The problem at this site on ferrous iron transport protein A, from Pseudomonadota, is that greasy and charged groups lie side by side. Leucine, valine and methionine on the target's helices sit among arginines and acids, and the neighbouring strands offer small alanines and exposed backbone. A binder has to cover the nonpolar surface without stranding the polar groups. All structures and binding outcomes here come from computation, not measurement.

The target sequence: MLLTNLPLLHSGVIDHVQARSAQDMVARRLSELGFVPGEPVRVVALGPVGHDPMAVEIGFTRFALRRAEAERIVLRQAGATPAPSTPPLEVAA

The starting design, a 91-residue minibinder: MPLSEEEEEKLFEVEFEIQKAAWNVLKKEGIKAAIRAAYKIAPSLAKKYGVDPKLAKEYLKYWLGIFLFYLLIGLNEEEKKEALEVLEELQ

A model of the two together, with the target as the first chain:
Amino acid sequence: MLLTNLPLLHSGVIDHVQARSAQDMVARRLSELGFVPGEPVRVVALGPVGHDPMAVEIGFTRFALRRAEAERIVLRQAGATPAPSTPPLEVAA
Amino acid sequence: MPLSEEEEEKLFEVEFEIQKAAWNVLKKEGIKAAIRAAYKIAPSLAKKYGVDPKLAKEYLKYWLGIFLFYLLIGLNEEEKKEALEVLEELQ
Repeated sequence: MLLTNLPLLHSGVIDHVQARSAQDMVARRLSELGFVPGEPVRVVALGPVGHDPMAVEIGFTRFALRRAEAERIVLRQAGATPAPSTPPLEVAA
Repeated sequence: MPLSEEEEEKLFEVEFEIQKAAWNVLKKEGIKAAIRAAYKIAPSLAKKYGVDPKLAKEYLKYWLGIFLFYLLIGLNEEEKKEALEVLEELQ
């Protein structure tokens, strides 16, 4: 699943950044920005024409990505093993 | 809008620095200040990274405002209104 397919206000987990070539500088920069395997990402805005650009939230920072840049980001399937939003309830009361 | 790989890389570098600067200002000073700061630094960043002058002019005129609006959107309705006001002022 590509980041470009993640619906507005939905979250996903990054599987990897798919370089278009061995010398893909955009893919390398995305990894340096924190688009790395296991990192949660959330779509916070979509542009009116072709969902371009799209704004995502990652590591408490927002980035706006062109569609071509976002197409490099491969997500794990929804519901595969999402990080829980809260820890398991402790039985202490 | 089709870009060559070289043009794409240069604009990504410009946008990377703009995003960092705008986000830092947003946290401290709010949406209007963030947008103004981005517009202030964008021309020098385009020159720094060697963006083609025609493409840089088009970027500053059209795409930067859209980019900033969607980068910073997720704001409440008041902040969205403020963002549109300052973007219109800067055009």

Mutations always refer to the binder. Its first helix runs along the target's helical face, from Met25 to Leu33 and across to Glu69 and Arg72, while its third helix lies against the strands around target Ala45 and Ala64. Each design is built on and compared with the working design, the best so far, which is initially the starting design.

With Glu13Lys + Ile73Glu, predicted binding is weaker. Glu13, on the first helix, forms a salt bridge with target Arg29, and loop residue Ile73 makes a backbone hydrogen bond to target Arg62. The variant has no reliable pose, so its contacts are unknown. Lysine could be repelled by Arg29, but its effect cannot be separated from that of the new charge in the loop.

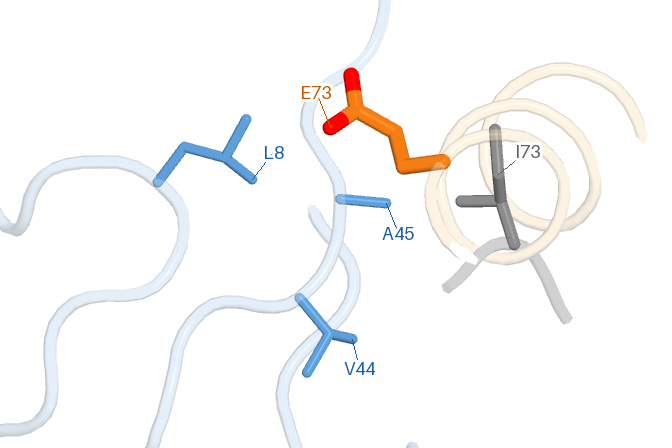
Ile73Glu laid onto the earlier pose near target Leu8, Val44 and Ala45, with the old side chain gray, the new one orange and target residues blue. Each close-up shows one of several predicted models, with close polar atoms joined by dashes; only those that persist from model to model count as bonds in the text.

Phe12Val + Ile73Leu + Gly74Tyr is expected to hurt. The ring of Phe12 rests on target Val26, Arg29, Leu30, Leu33 and Glu69, a spread that valine is probably too short to cover. Gly74 has no lasting target contact, though replacing it could restrict the loop next to Ile73. No convincing placement emerges to test either idea.

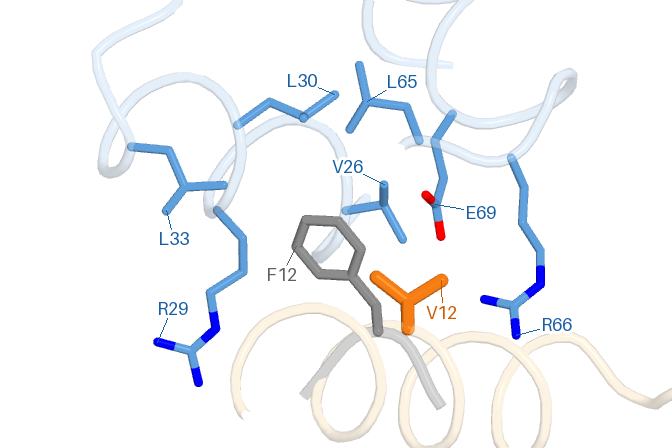
Phe12Val laid onto the earlier pose among target Val26, Arg29, Leu30, Leu33 and Glu69.

Phe12Gln + Glu13Leu + Tyr70Met is predicted to be tolerated, with about the same result as the start. The binder shifts, and Gln12 keeps only target Val26 and Glu69, while binder Phe16 extends onto Val26 and Leu30. Leu13 trades the salt bridge for nonpolar contact with target Met25, Val26 and Arg29. On the third helix, position 70 moves from the target's Ala45 to Pro48 stretch onto Ala64. Gains and losses may be cancelling, and the starting design stays.

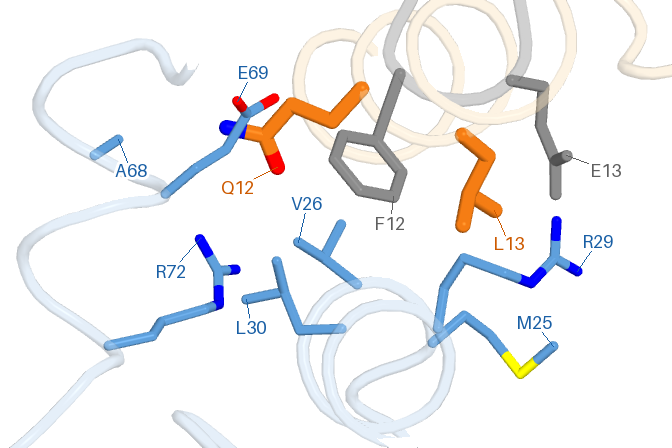
Phe12Gln and Glu13Leu beside target Met25, Val26, Arg29 and Glu69.

Phe16Leu + Glu17Asp + Tyr70Met is superior by the score and becomes the working design. Leu16 keeps the phenylalanine's contact with target Leu33 and adds Arg29, while position 17 makes no consistent contact as either acid. Met70 leaves the tyrosine's site and settles against target Ala55, Arg62, Phe63 and Ala64, where a flexible, nonpolar chain plausibly follows the strand surface well. Binder Phe12 also picks up target Leu65, and binder Tyr62 hydrogen bonds to target Asp52. The credit belongs to the group as a whole.

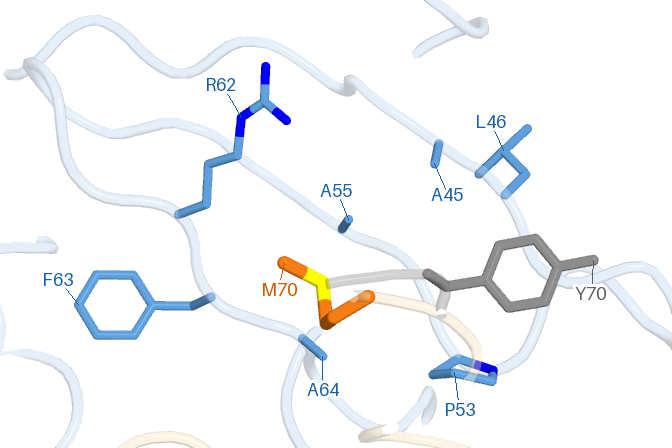
Tyr70Met among target Ala45, Leu46, Ala55, Arg62, Phe63 and Ala64.

Predicted binding is much weaker for Phe12Ile + Glu15Pro. These mutations remove the ring from the target's helical patch and the acid that pairs with target Arg66. Proline also lacks the backbone NH needed in the middle of a helix, so distortion of the first helix is a reasonable suspicion, although there is no dependable pose to inspect.

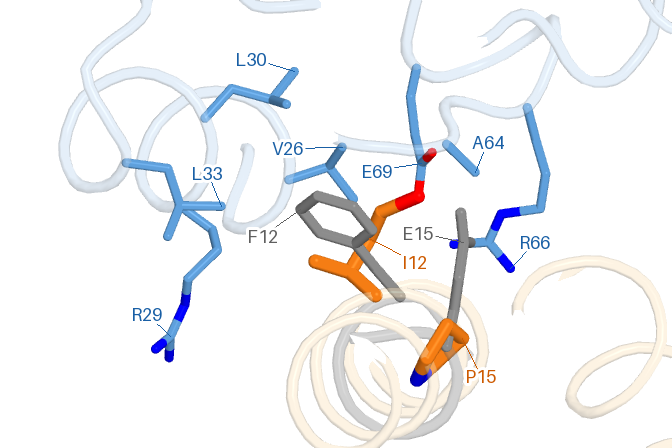
Phe12Ile and Glu15Pro facing target Val26, Leu30, Arg66 and Glu69.

Glu15Tyr + Phe69Thr is inferior by the score. Tyrosine cannot keep Glu15's salt bridge to target Arg66, though it would relieve the like-charge approach to target Glu69. Binder Phe69, on the third helix, covers target Ala45, Leu46, Gly47, Pro53, Met54 and Ala55, a shelf that a small, polar threonine would probably leave open. The complex is too uncertain to show which change matters.

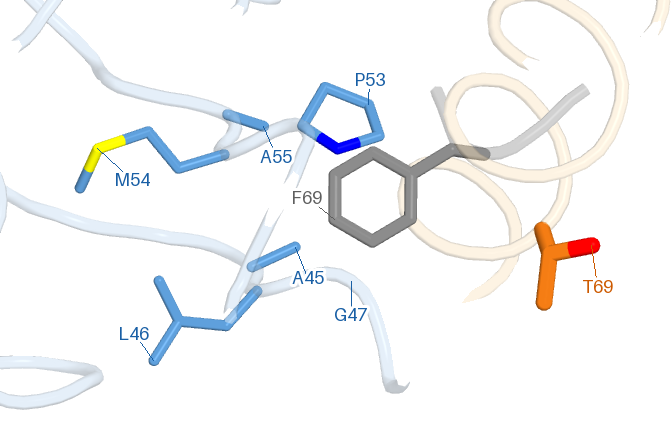
Phe69Thr over target Ala45, Leu46, Gly47, Pro53, Met54 and Ala55.

Leu11Trp + Gln19Ile + Met70Trp is predicted to be severely damaging. Leu11 only grazes target Arg66, but Gln19 hydrogen bonds to the backbone of target Ala64, which an isoleucine side chain cannot do. A rigid indole may also crowd the strand surface that Met70 occupies. Both explanations are inferred from the old contacts, since the variant finds no trustworthy placement.

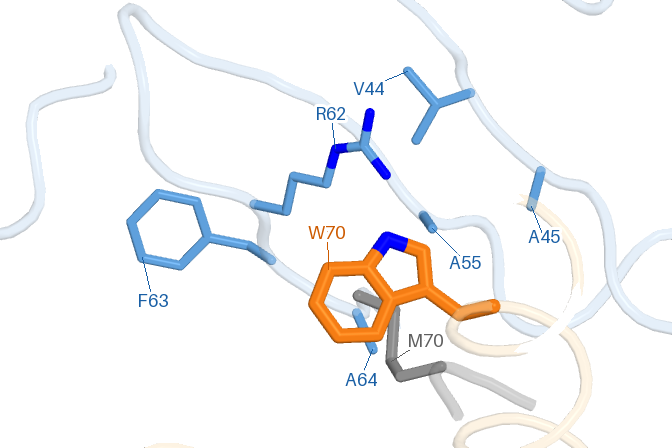
Met70Trp beside target Ala55, Arg62, Phe63 and Ala64.

Glu13Trp, made alone, is expected to hurt. Glu13 both leans on target Arg29 and pairs with its charge, and with tryptophan the pose becomes uncertain. The pairing is necessarily lost, and the large ring may be hard to fit against the target's helix.

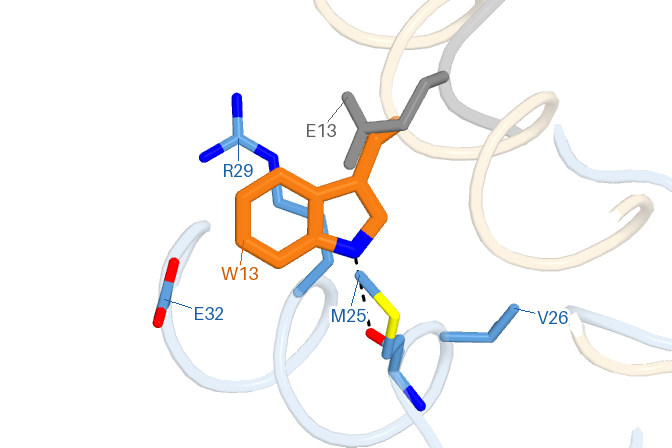
Glu13Trp near target Met25, Val26, Arg29 and Glu32.

Glu13Leu, made alone, gives much stronger predicted binding and is carried into the working design. Leucine also gives up the salt bridge, but it lies against both Met25 and Arg29 of the target. The binder shifts: its Glu9 pairs with target Arg72, its Phe12 exchanges target Leu30 and Leu65 for Arg66 and Ala68, and its Tyr62 leaves target Asp52. The likely lesson is that a medium-sized aliphatic group suits the methionine and the arginine's hydrocarbon stem better than an acid does. Tryptophan's problem was then probably size or shape more than lost charge.

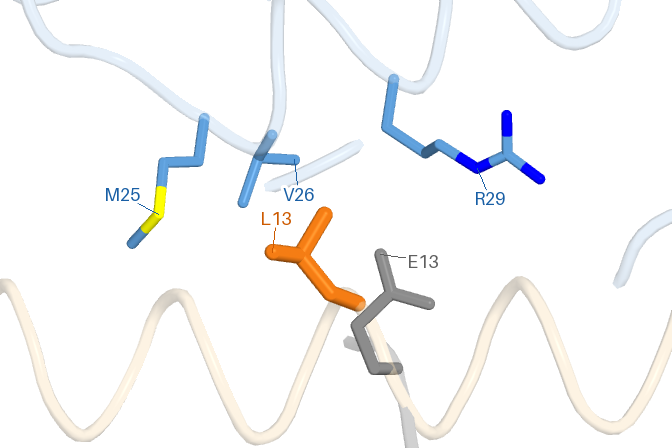
Glu13Leu against target Met25, Val26 and Arg29.

For Leu71Gln, predicted binding is weaker. Either side chain only brushes target Arg62, so the local contacts do not explain the result. Elsewhere, binder Trp23 and Met70 gain contacts, but hydrogen bonds from binder Glu9 to the backbone of target Met25 and from binder Tyr62 to target Arg66 disappear. Leucine may help hold the end of the third helix in place.

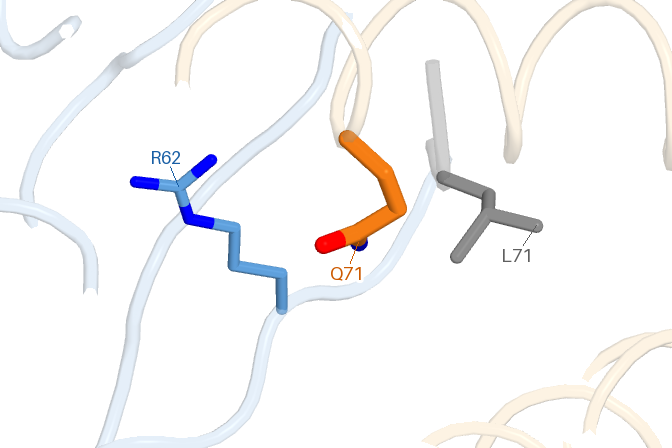
Leu71Gln next to target Arg62.

Trp23Leu + Phe69Ile leaves the score about level, so the working design is unchanged. Leu23 hardly reaches target Thr61 and Arg62, where the tryptophan rested, and Ile69 loses the phenylalanine's hold on the shelf. Binder Glu9 also loses its backbone hydrogen bond. New contacts may compensate: binder Tyr49 hydrogen bonds to target Arg29, and binder Trp63 and Phe67 meet target Arg66 and Pro53, respectively.

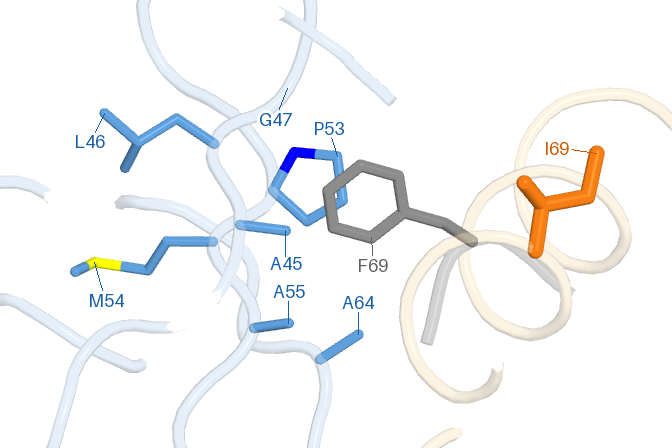
Phe69Ile by target Ala45, Leu46, Gly47, Pro53, Ala55 and Ala64.

Glu9Asp + Tyr49Gln + Phe69Tyr is predicted to be damaging. The shorter Asp9 keeps target Val26 and the salt bridge to Arg72 but misses the backbone of Met25. Position 49, on the second helix, remains marginal to target Arg29. Tyr69 has no stable contact with the shelf, perhaps because its hydroxyl suits that nonpolar surface poorly, and the binder shifts. Isoleucine also vacated the shelf without a net cost, so that loss need not be the whole cause.

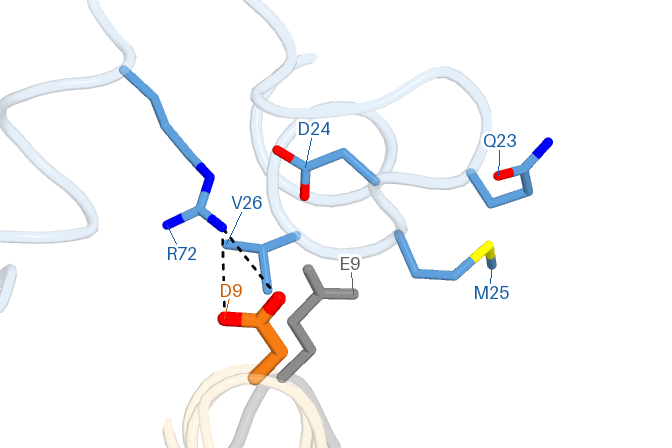
Glu9Asp near target Asp24, Met25, Val26 and Arg72.

Lys10Phe is far inferior by the score. Both residues sit at the fringe of target Met25, so the ring adds no real packing. Binder Glu9 loses its salt bridge to target Arg72 and binder Phe69 loses target Ala64, while binder Glu15 pairs with target Arg66. These changes do not readily explain so large a drop. Lysine may simply suit this acid-rich stretch of the binder's helix better.

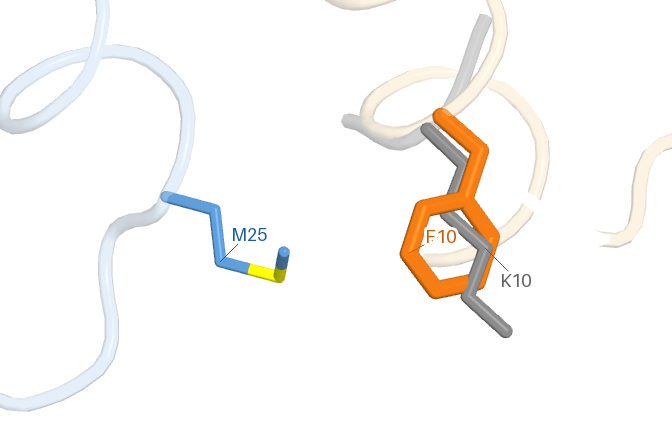
Lys10Phe beside target Met25.

Glu9Leu is expected to hurt. Leucine keeps the contact with target Val26 and removes the like-charge approach to Asp24, but it can neither hydrogen bond to the Met25 backbone nor pair with Arg72. The glutamate's polar contacts appear to be worth more than the repulsion costs.

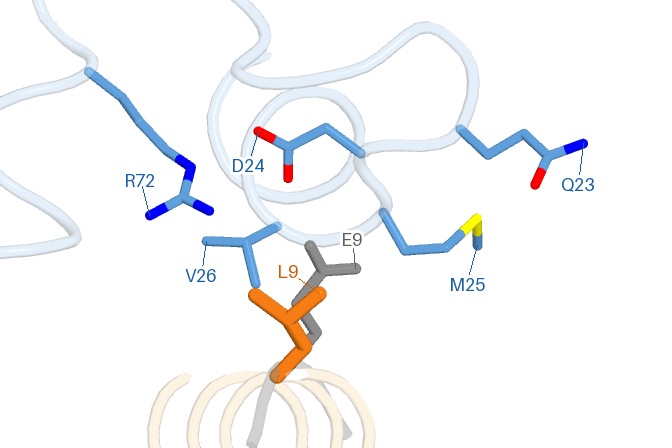
Glu9Leu among target Asp24, Met25, Val26 and Arg72.

With Glu9Leu + Lys20Arg, predicted binding is much weaker than for the working design. Leu9 again retains only target Val26. Arg20, like the lysine, touches target Leu33 and brings positive charge close to Arg29, and binder Phe69 loses target Ala64. Since Glu9Leu alone costs less, the arginine seems to add a penalty in this background, although its own contacts do not show why.

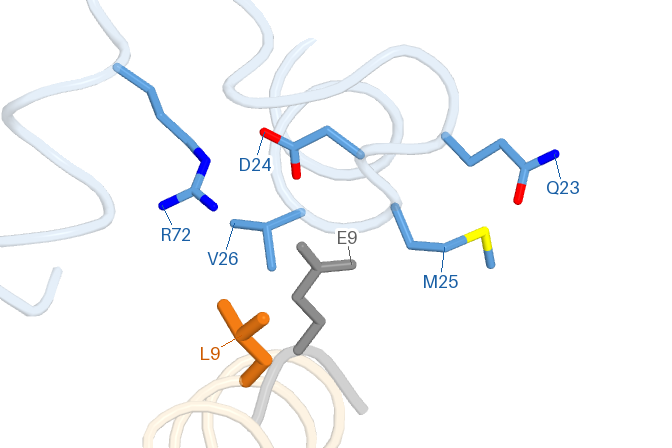
Glu9Leu, in the design that also carries Lys20Arg, near target Asp24, Met25, Val26 and Arg72.

Phe67Ala + Leu84Lys is predicted to be highly advantageous and becomes the working design. Neither position, on the third and fourth helices respectively, has a persistent target contact before or after. The interface even loses the salt bridge from binder Glu9 to target Arg72, along with packing of binder Phe69 on target Met54 and binder Met70 on target Ala64. Contacts therefore do not explain the gain. Removing nonpolar bulk may benefit the binder's own fold or surface, but neither mutation is tested alone.

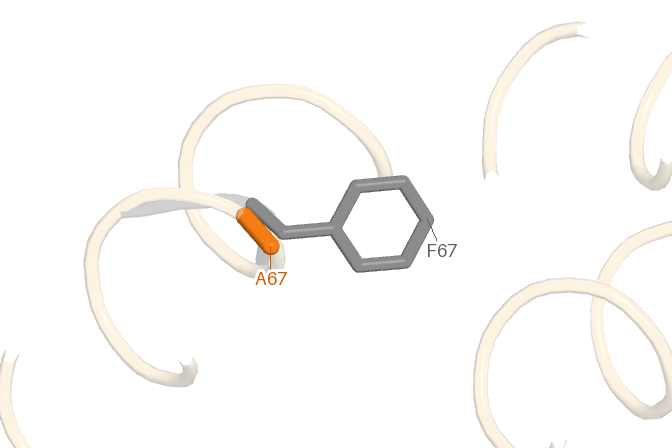
Phe67Ala, with no target residue close enough to be drawn.

The best design overall carries Glu13Leu + Phe16Leu + Glu17Asp + Phe67Ala + Tyr70Met + Leu84Lys. Its interface is modelled with confidence, and its predicted binding is much stronger than that of the start.

Its sequence: MPLSEEEEEKLFLVELDIQKAAWNVLKKEGIKAAIRAAYKIAPSLAKKYGVDPKLAKEYLKYWLGIALFMLLIGLNEEEKKEAKEVLEELQ

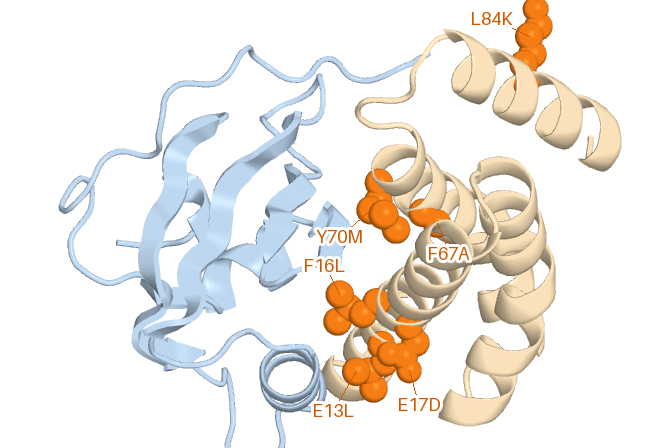
The whole final complex, with the target pale blue, the binder pale orange and side chains that differ from the start as orange spheres.

On the target's helical face, the predictions favor nonpolar side chains of matched size. The clearest case is binder Leu13 against target Met25 and Arg29. Binder Phe12 covers target Val26, Arg66, Ala68 and Glu69, and binder Leu16 covers target Leu30, Leu33 and Glu69. Acids serve at the edges, with binder Glu9 reaching the backbone of target Met25 and binder Asp17 now pairing with target Arg29. The salt bridge to target Arg72 appears dispensable.

Along the strands, the favored design combines packing with backbone hydrogen bonds. Binder Gln19 bonds to target Ala64, binder Trp23 to target Phe60, and the backbones of binder Met70 and Ile73 to target Arg62. The flexible Met70 side chain lies on target Arg62 and Phe63, while binder Tyr62 and Ile66 meet target Arg66. Binder Phe69 fills the shelf around target Ala45 and Pro53, although it and Trp23 can be exchanged together for aliphatic residues at little predicted cost.

The predictions argue against tryptophan at binder position 13, phenylalanine at 10, leucine at 9 and glutamine at 71. With less certainty, since these appear only in combinations, they also disfavor valine or isoleucine at 12, proline at 15, isoleucine at 19, arginine at 20, threonine or tyrosine at 69 and tryptophan at 70. Positions with little or no target contact still deserve attention, because some of the largest predicted changes arise there.